User: What surface does the binder cover on this target, an AraC family ligand binding domain-containing protein from Erwiniaceae?

Target: MSLESAEWFSRNGIECSRVRARNSGFPKHLHDEYVISANLTGVEEIWLAGKTAYVKSGQVTLYNPGTIQASRFDTQAVEFISVHIPQALLNKSNFC

Starting binder: QNKDFLIMDVGKVKSKIASKVFSYIMKVFSELSNSSKKSEEKIDKTLDKLIEGVKKLIKLKKSQ

This is the structural model for those sequences.
């Protein structure tokens, strides 16, 4: 996997990353967290639960925990920011 | 599987939640990447706003 750039930060168990990539992809994977992403530029081709979808600039995507996904970045660079939010922070329980 | 995803345009008429979430995602990254020590309370407030927005998106997805 070759990214042009990747920056990431974390606070309170929340991970935030900004990725710029082209001519590459993320292999099939899943997360234990909710993932909320903002596409800043370009188009990301996403394989999601057996289906192909395209995420364009100016779109927000929300992925439930356990969603199996893969991504492909074509010759036009894609830039997006993703936030990984632990399930406990989205539950109404008072303990984490 | 019962796990789903949601894609929303920021500019659509019904996308006020998505527009706010998009803005808070960018703001969280900006504040984390440029943080001085005194901005921790600000970052926590921005994270809370993002989480509130995400909860609304989860509810919207479950309603349709």
């Amino acid at each position: 996997m070759s990214l042009e750039s990747a920056e990431w930060f974390s606070r309170n168990g929340i991970e935030c990353s900004r990725v710029r990539a082209r001519n590459s992809g993320f292999p099939k994977h899943l997360h234990d967290e909710y993932v909320i992403s903002a596409n800043l530029t370009g188009v990301e081709e996403i394989w999601l639960a057996g289906k192909t979808a395209y995420v364009k600039s100016g779109q927000v995507t929300l992925y439930n925990p356990g969603t199996i996904q893969a991504s492909r970045f074509d010759t036009q660079a894609v830039e997006f920011i993703s936030v990984h939010i632990p399930q406990a922070l989205l539950n109404k329980s008072n303990f984490c | 599987q019962n796990k789903d995803f949601l894609i929303m345009d920021v500019g659509k008429v019904k996308s006020k939640i998505a527009s706010k979430v998009f803005s808070y995602i960018m703001k969280v990254f900006s504040e984390l990447s440029n943080s001085s020590k005194k901005s921790e309370e600000k970052i926590d407030k921005t994270l809370d706003k993002l989480i509130e927005g995400v909860k609304k998106l989860i509810k919207l997805k479950k309603s349709q």

Reply: It covers a largely hydrophobic face built mostly from strands. A binder strand pairs with the target's backbone around Val60 and Leu62, while two binder helices lie across the face, reaching target Phe9, Arg11 and Leu90. All structures and outcomes here are computed, not measured.

User: What does the first trial, Phe22Tyr + Ser33His, do to the binder?

Reply: Predicted binding is about the same. On the first helix, Tyr22 keeps most of the old ring's contacts, losing target Leu40 but hydrogen bonding to the backbone of target Asn39. His33 adds a hydrogen bond to target Glu7. Neither swap is kept.

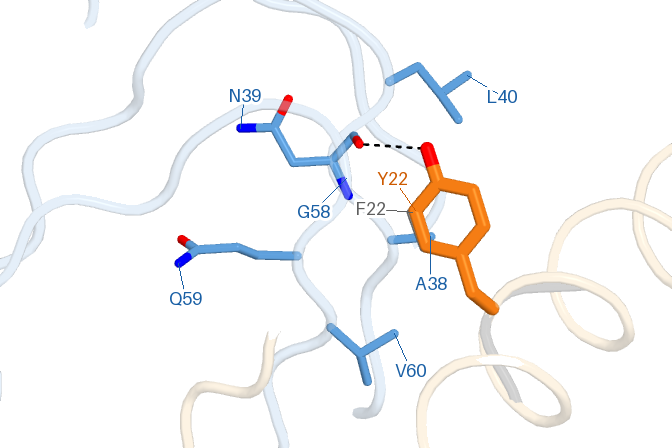
Phe22Tyr near target Ala38, Asn39 and Leu40, with the old side chain gray, the new one orange and target residues blue. Dashes in these pictures mark polar contacts in a single prediction; the description keeps to bonds found in a majority of the models.

User: And Asp9Glu + Val10Ser + Phe22Val?

Reply: Predicted affinity decreases. Glu9 and Ser10 preserve the hydrogen bonds to target Gln59 and Gly58. However, Phe22 spans target residues 38–40 and 58–60, whereas Val22 reaches only Ala38, so lost packing is the likely cause.

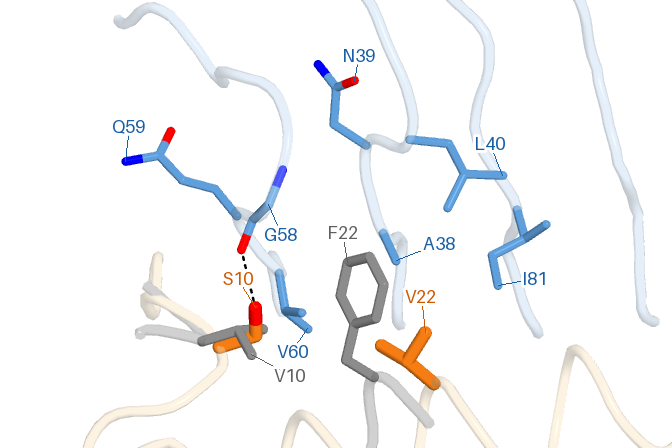
Phe22Val and Val10Ser with target Ala38, Gly58 and Val60.

User: What about Ile25Tyr + Phe29Tyr in the first helix?

Reply: Predicted binding is far weaker. Tyr25 gains a hydrogen bond to the backbone of target Ser17 but leaves Ile36, Ser37 and Ala38. Of Phe29's broad target patch, Tyr29 retains only Phe9 and Arg18. The larger, more polar side chains probably fit this face poorly.

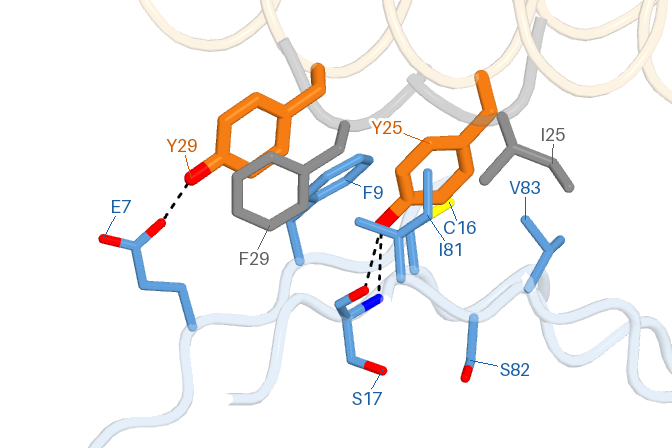
Ile25Tyr and Phe29Tyr among target Phe9, Cys16, Ser17 and Ile81.

User: How does Asp4Tyr + Phe22Ile fare?

Reply: It is predicted to impair binding severely. Tyr4, just before the binder's strand, loses the backbone hydrogen bond to target Asn64. Ile22 touches only target Ala38 and Val60, suggesting that hydrophobicity cannot replace the ring's reach.

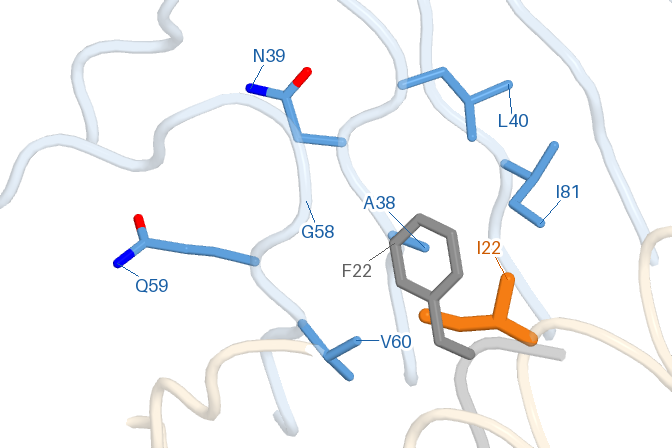
Phe22Ile beside target Ala38 and Val60.

User: And Leu6Ile + Leu32Arg?

Reply: The predicted effect is negative. Ile6 maintains the strand pairing with target Leu62. Leu32 rests against target Phe9 and Arg11, but Arg32 keeps only Phe9, perhaps because like charges repel.

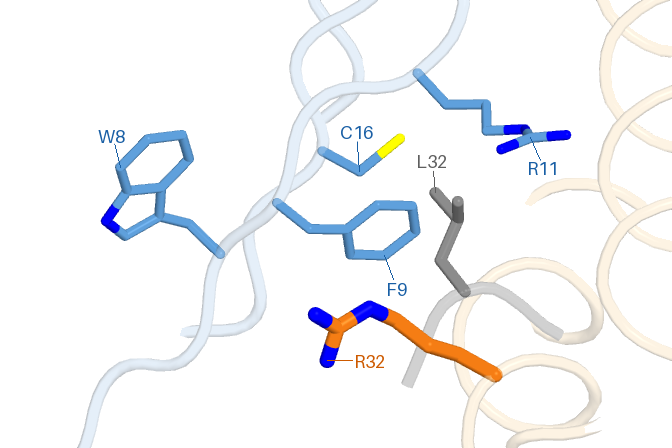
Leu32Arg near target Phe9 and Arg11.

User: What happens with Asp9Lys + Leu32Met?

Reply: Predicted affinity hardly changes. Lys9 still lies against target Gln59, though without the hydrogen bond, which therefore seems dispensable. Flexible, nonpolar Met32 retains target Phe9 and Arg11.

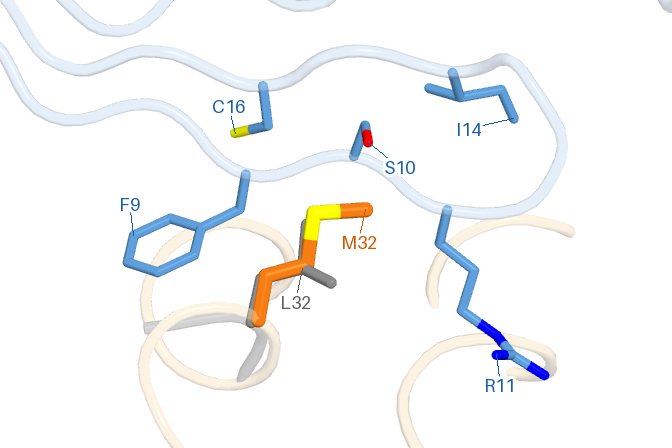
Leu32Met with target Phe9 and Arg11.

User: And Lys3Ala + Leu47Ile?

Reply: The predicted effect is neutral. Ala3 makes a backbone hydrogen bond to target Asn64, which Lys3 only grazes. On the second helix, Ile47 meets target Arg11 and Ile14 just as leucine does.

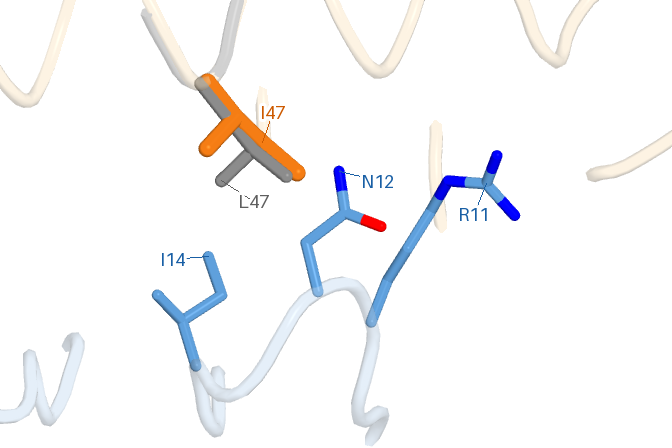
Leu47Ile beside target Arg11 and Ile14.

User: What comes of Ile25Thr + Asp44Ser + Lys55Met?

Reply: Predicted binding is weaker. The smaller Thr25 loses target Ile36, Ser37 and Val83. Ser44 gives up both the salt bridge to target Arg11 and the hydrogen bond to Asn12, while Met55 stays on target Leu90. Either the lost packing or the lost polar bonds could be responsible.

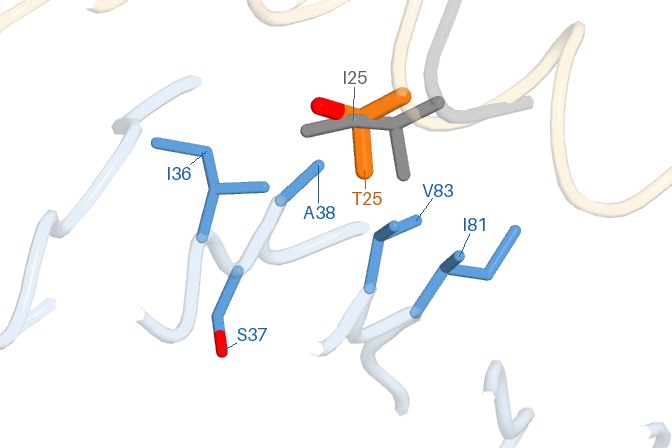
Ile25Thr with target Ile36, Ala38, Ile81 and Val83.

User: And Ile25Leu + Leu32Thr + Ile51Met?

Reply: Predicted affinity falls. Leu25 keeps isoleucine's partners, and Met51 adds target Ile14 and Ile85 to Leu89 and Leu90. The short Thr32 loses target Arg11, making it a plausible culprit, though no swap is isolated.

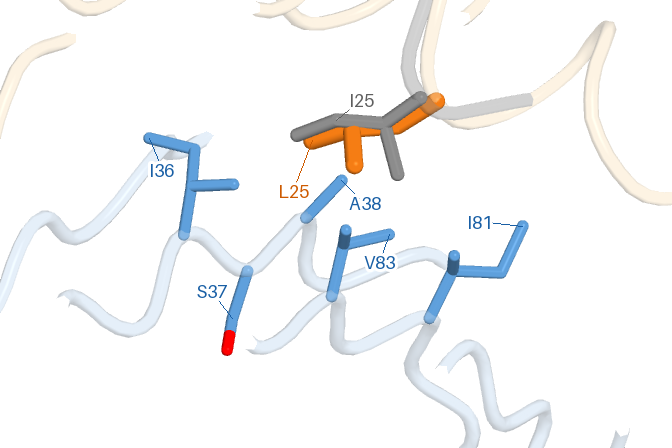
Ile25Leu with target Ile36, Ala38, Ile81 and Val83.

User: What about Asp4Phe + Asp9Glu + Leu32Phe?

Reply: This trial is predicted to impair binding. Phe4, like Tyr4, loses the backbone bond to target Asn64, and Glu9 here lacks the hydrogen bond to target Gln59. Phe32 loses target Arg11, while binder Ser33 slips off target Phe9, as also happens with Arg32 and Thr32.

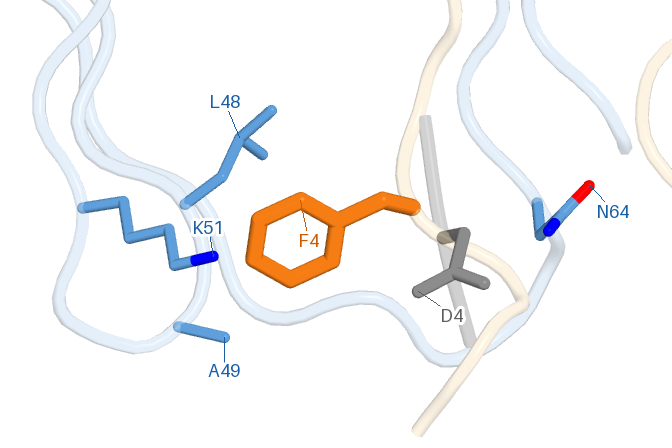
Asp4Phe near target Leu48 and Asn64.

User: And Met8Tyr + Leu32Met?

Reply: Predicted binding is essentially unchanged. Tyr8 keeps the backbone pairing with target Val60 and adds side-chain packing there, while Met32 again preserves leucine's contacts. The starting binder remains the best design so far.

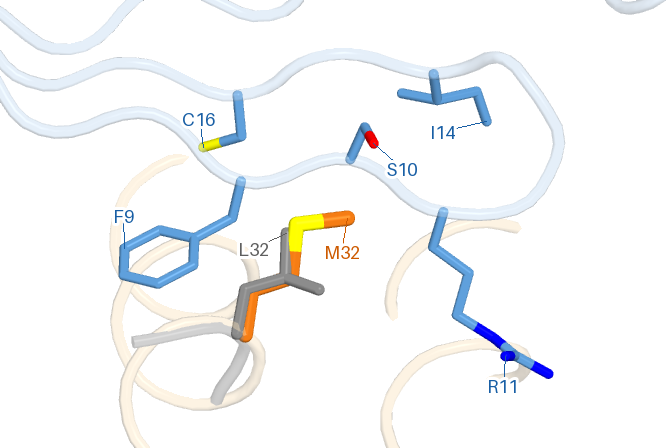
Leu32Met near target Phe9, Arg11 and Ile14.

User: How about Phe22Ser + Leu50Met?

Reply: Predicted affinity decreases. Small, polar Ser22 merely brushes target Ala38 and Val60. Met50 extends from target Val83 to Ile85, apparently too little to offset the missing ring.

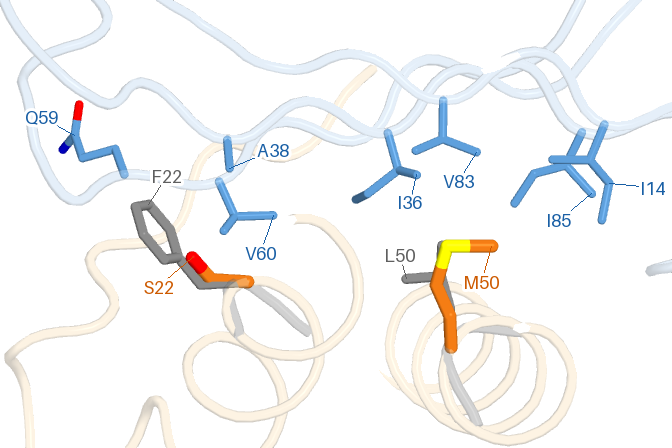
Phe22Ser and Leu50Met with target Ala38, Val60, Val83 and Ile85.

User: And Phe5Tyr + Gly11Arg?

Reply: Predicted binding is stronger, and both swaps carry forward into a new best design so far. Tyr5, on the strand, keeps phenylalanine's packing against target Leu48 and Tyr63. In the following loop, binder Arg11 hydrogen bonds to the backbone of target Ser57, where glycine has no lasting contact. That bond may help, but the swaps' effects cannot be separated.

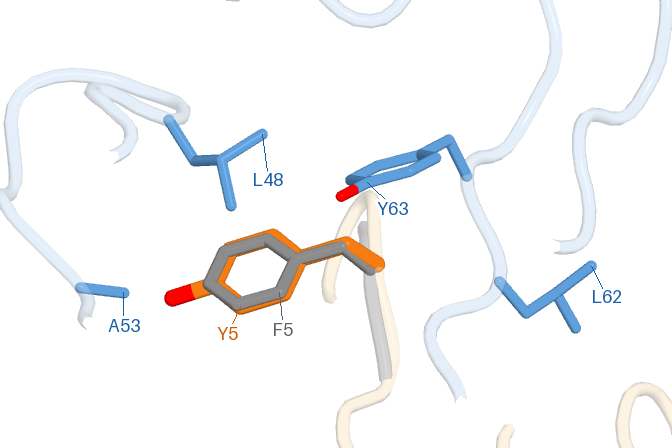
Phe5Tyr beside target Leu48 and Tyr63.

User: On that design, what does Leu57Thr + Ile58Gln do?

Reply: The predicted effect is negative. Late in the second helix, Thr57 loses leucine's light contacts with target Ile36 and Val60, while Gln58 still meets target Tyr34. Binder Lys61 also loses its hydrogen bond to target Asn64. Polar side chains probably suit this hydrophobic patch less well.

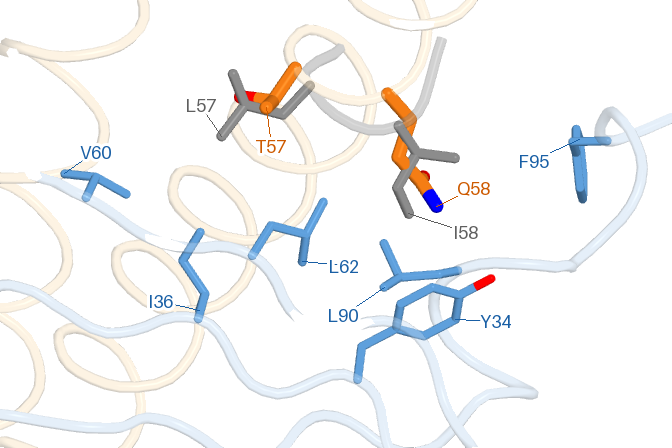
Ile58Gln and Leu57Thr near target Tyr34, Ile36 and Leu62.

User: And Met8Phe + Glu40Asp + Lys61Met?

Reply: Predicted binding weakens. Phe8 keeps the backbone pairing with target Val60, and Asp40 retains the salt bridge that Glu40 makes to target Arg11 in this design. Met61 trades lysine's hydrogen bond to target Asn64 for packing on Leu62 and Asn64, which may explain the decline.

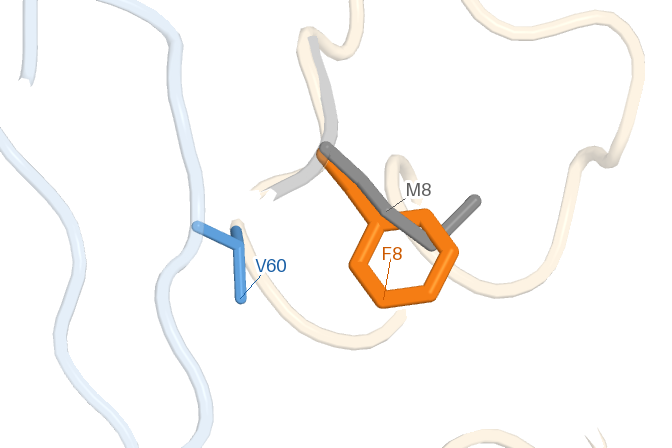
Met8Phe beside target Val60.

User: What about Lys3Pro + Val10Thr + Glu40Asp?

Reply: This trial is predicted to improve binding, and all its swaps are kept. Pro3 preserves the backbone bond to target Asn64, which binder Asn2 now also hydrogen bonds to. Thr10 keeps valine's packing and backbone bond at target Gly58, and its hydroxyl adds a hydrogen bond to that backbone. Asp40 maintains the salt bridge to target Arg11. Firmer anchoring at both ends of the strand is a plausible explanation.

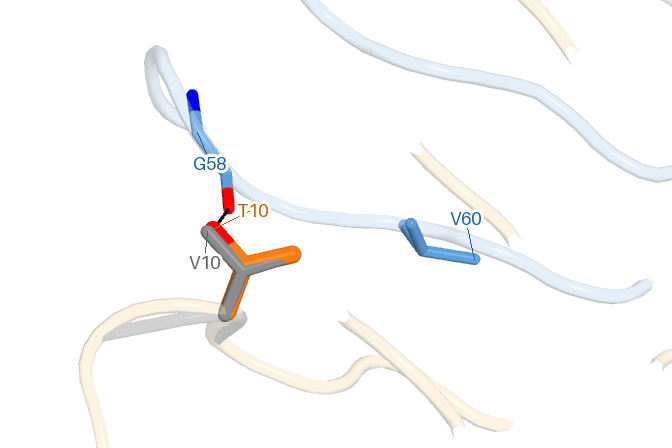
Val10Thr near target Gly58 and Val60.

User: Which design is best overall?

Reply: The one carrying Lys3Pro + Phe5Tyr + Val10Thr + Gly11Arg + Glu40Asp: QNPDYLIMDTRKVKSKIASKVFSYIMKVFSELSNSSKKSDEKIDKTLDKLIEGVKKLIKLKKSQ

Its predicted binding is stronger than the starting binder's, and its interface is modelled with confidence. Binder Arg11's bond to target Ser57 is not among its final contacts, so that swap's role is uncertain.

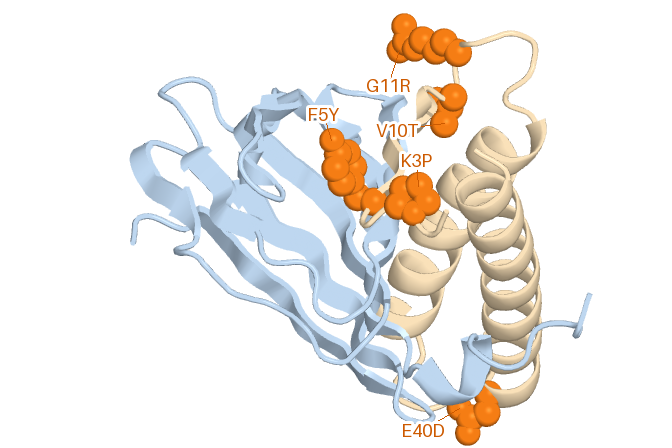
The whole final complex, with the target pale blue, the binder pale orange and side chains that differ from the start as orange spheres.

User: So what does this target want from a binder?

Reply: The predictions favor a strand and flanking loops whose backbone bonds to target Gly58, Val60, Leu62 and Asn64, with an aromatic residue at binder position 5 and threonine at 10. On the first helix, they favor a ring at 22, isoleucine at 25, phenylalanine at 29 and leucine or methionine at 32. On the second, they favor acidic residues at 40 and 44 facing target Arg11, hydrophobic ones at 47, 50, 54, 57 and 58, and lysine at 61.

They disfavor designs with nonaromatic residues at 22, tyrosines at 25 and 29, rings at 4, arginine, threonine or phenylalanine at 32, or polar replacements at 25, 57 and 58. Because every trial combines swaps, each single-position preference remains an inference.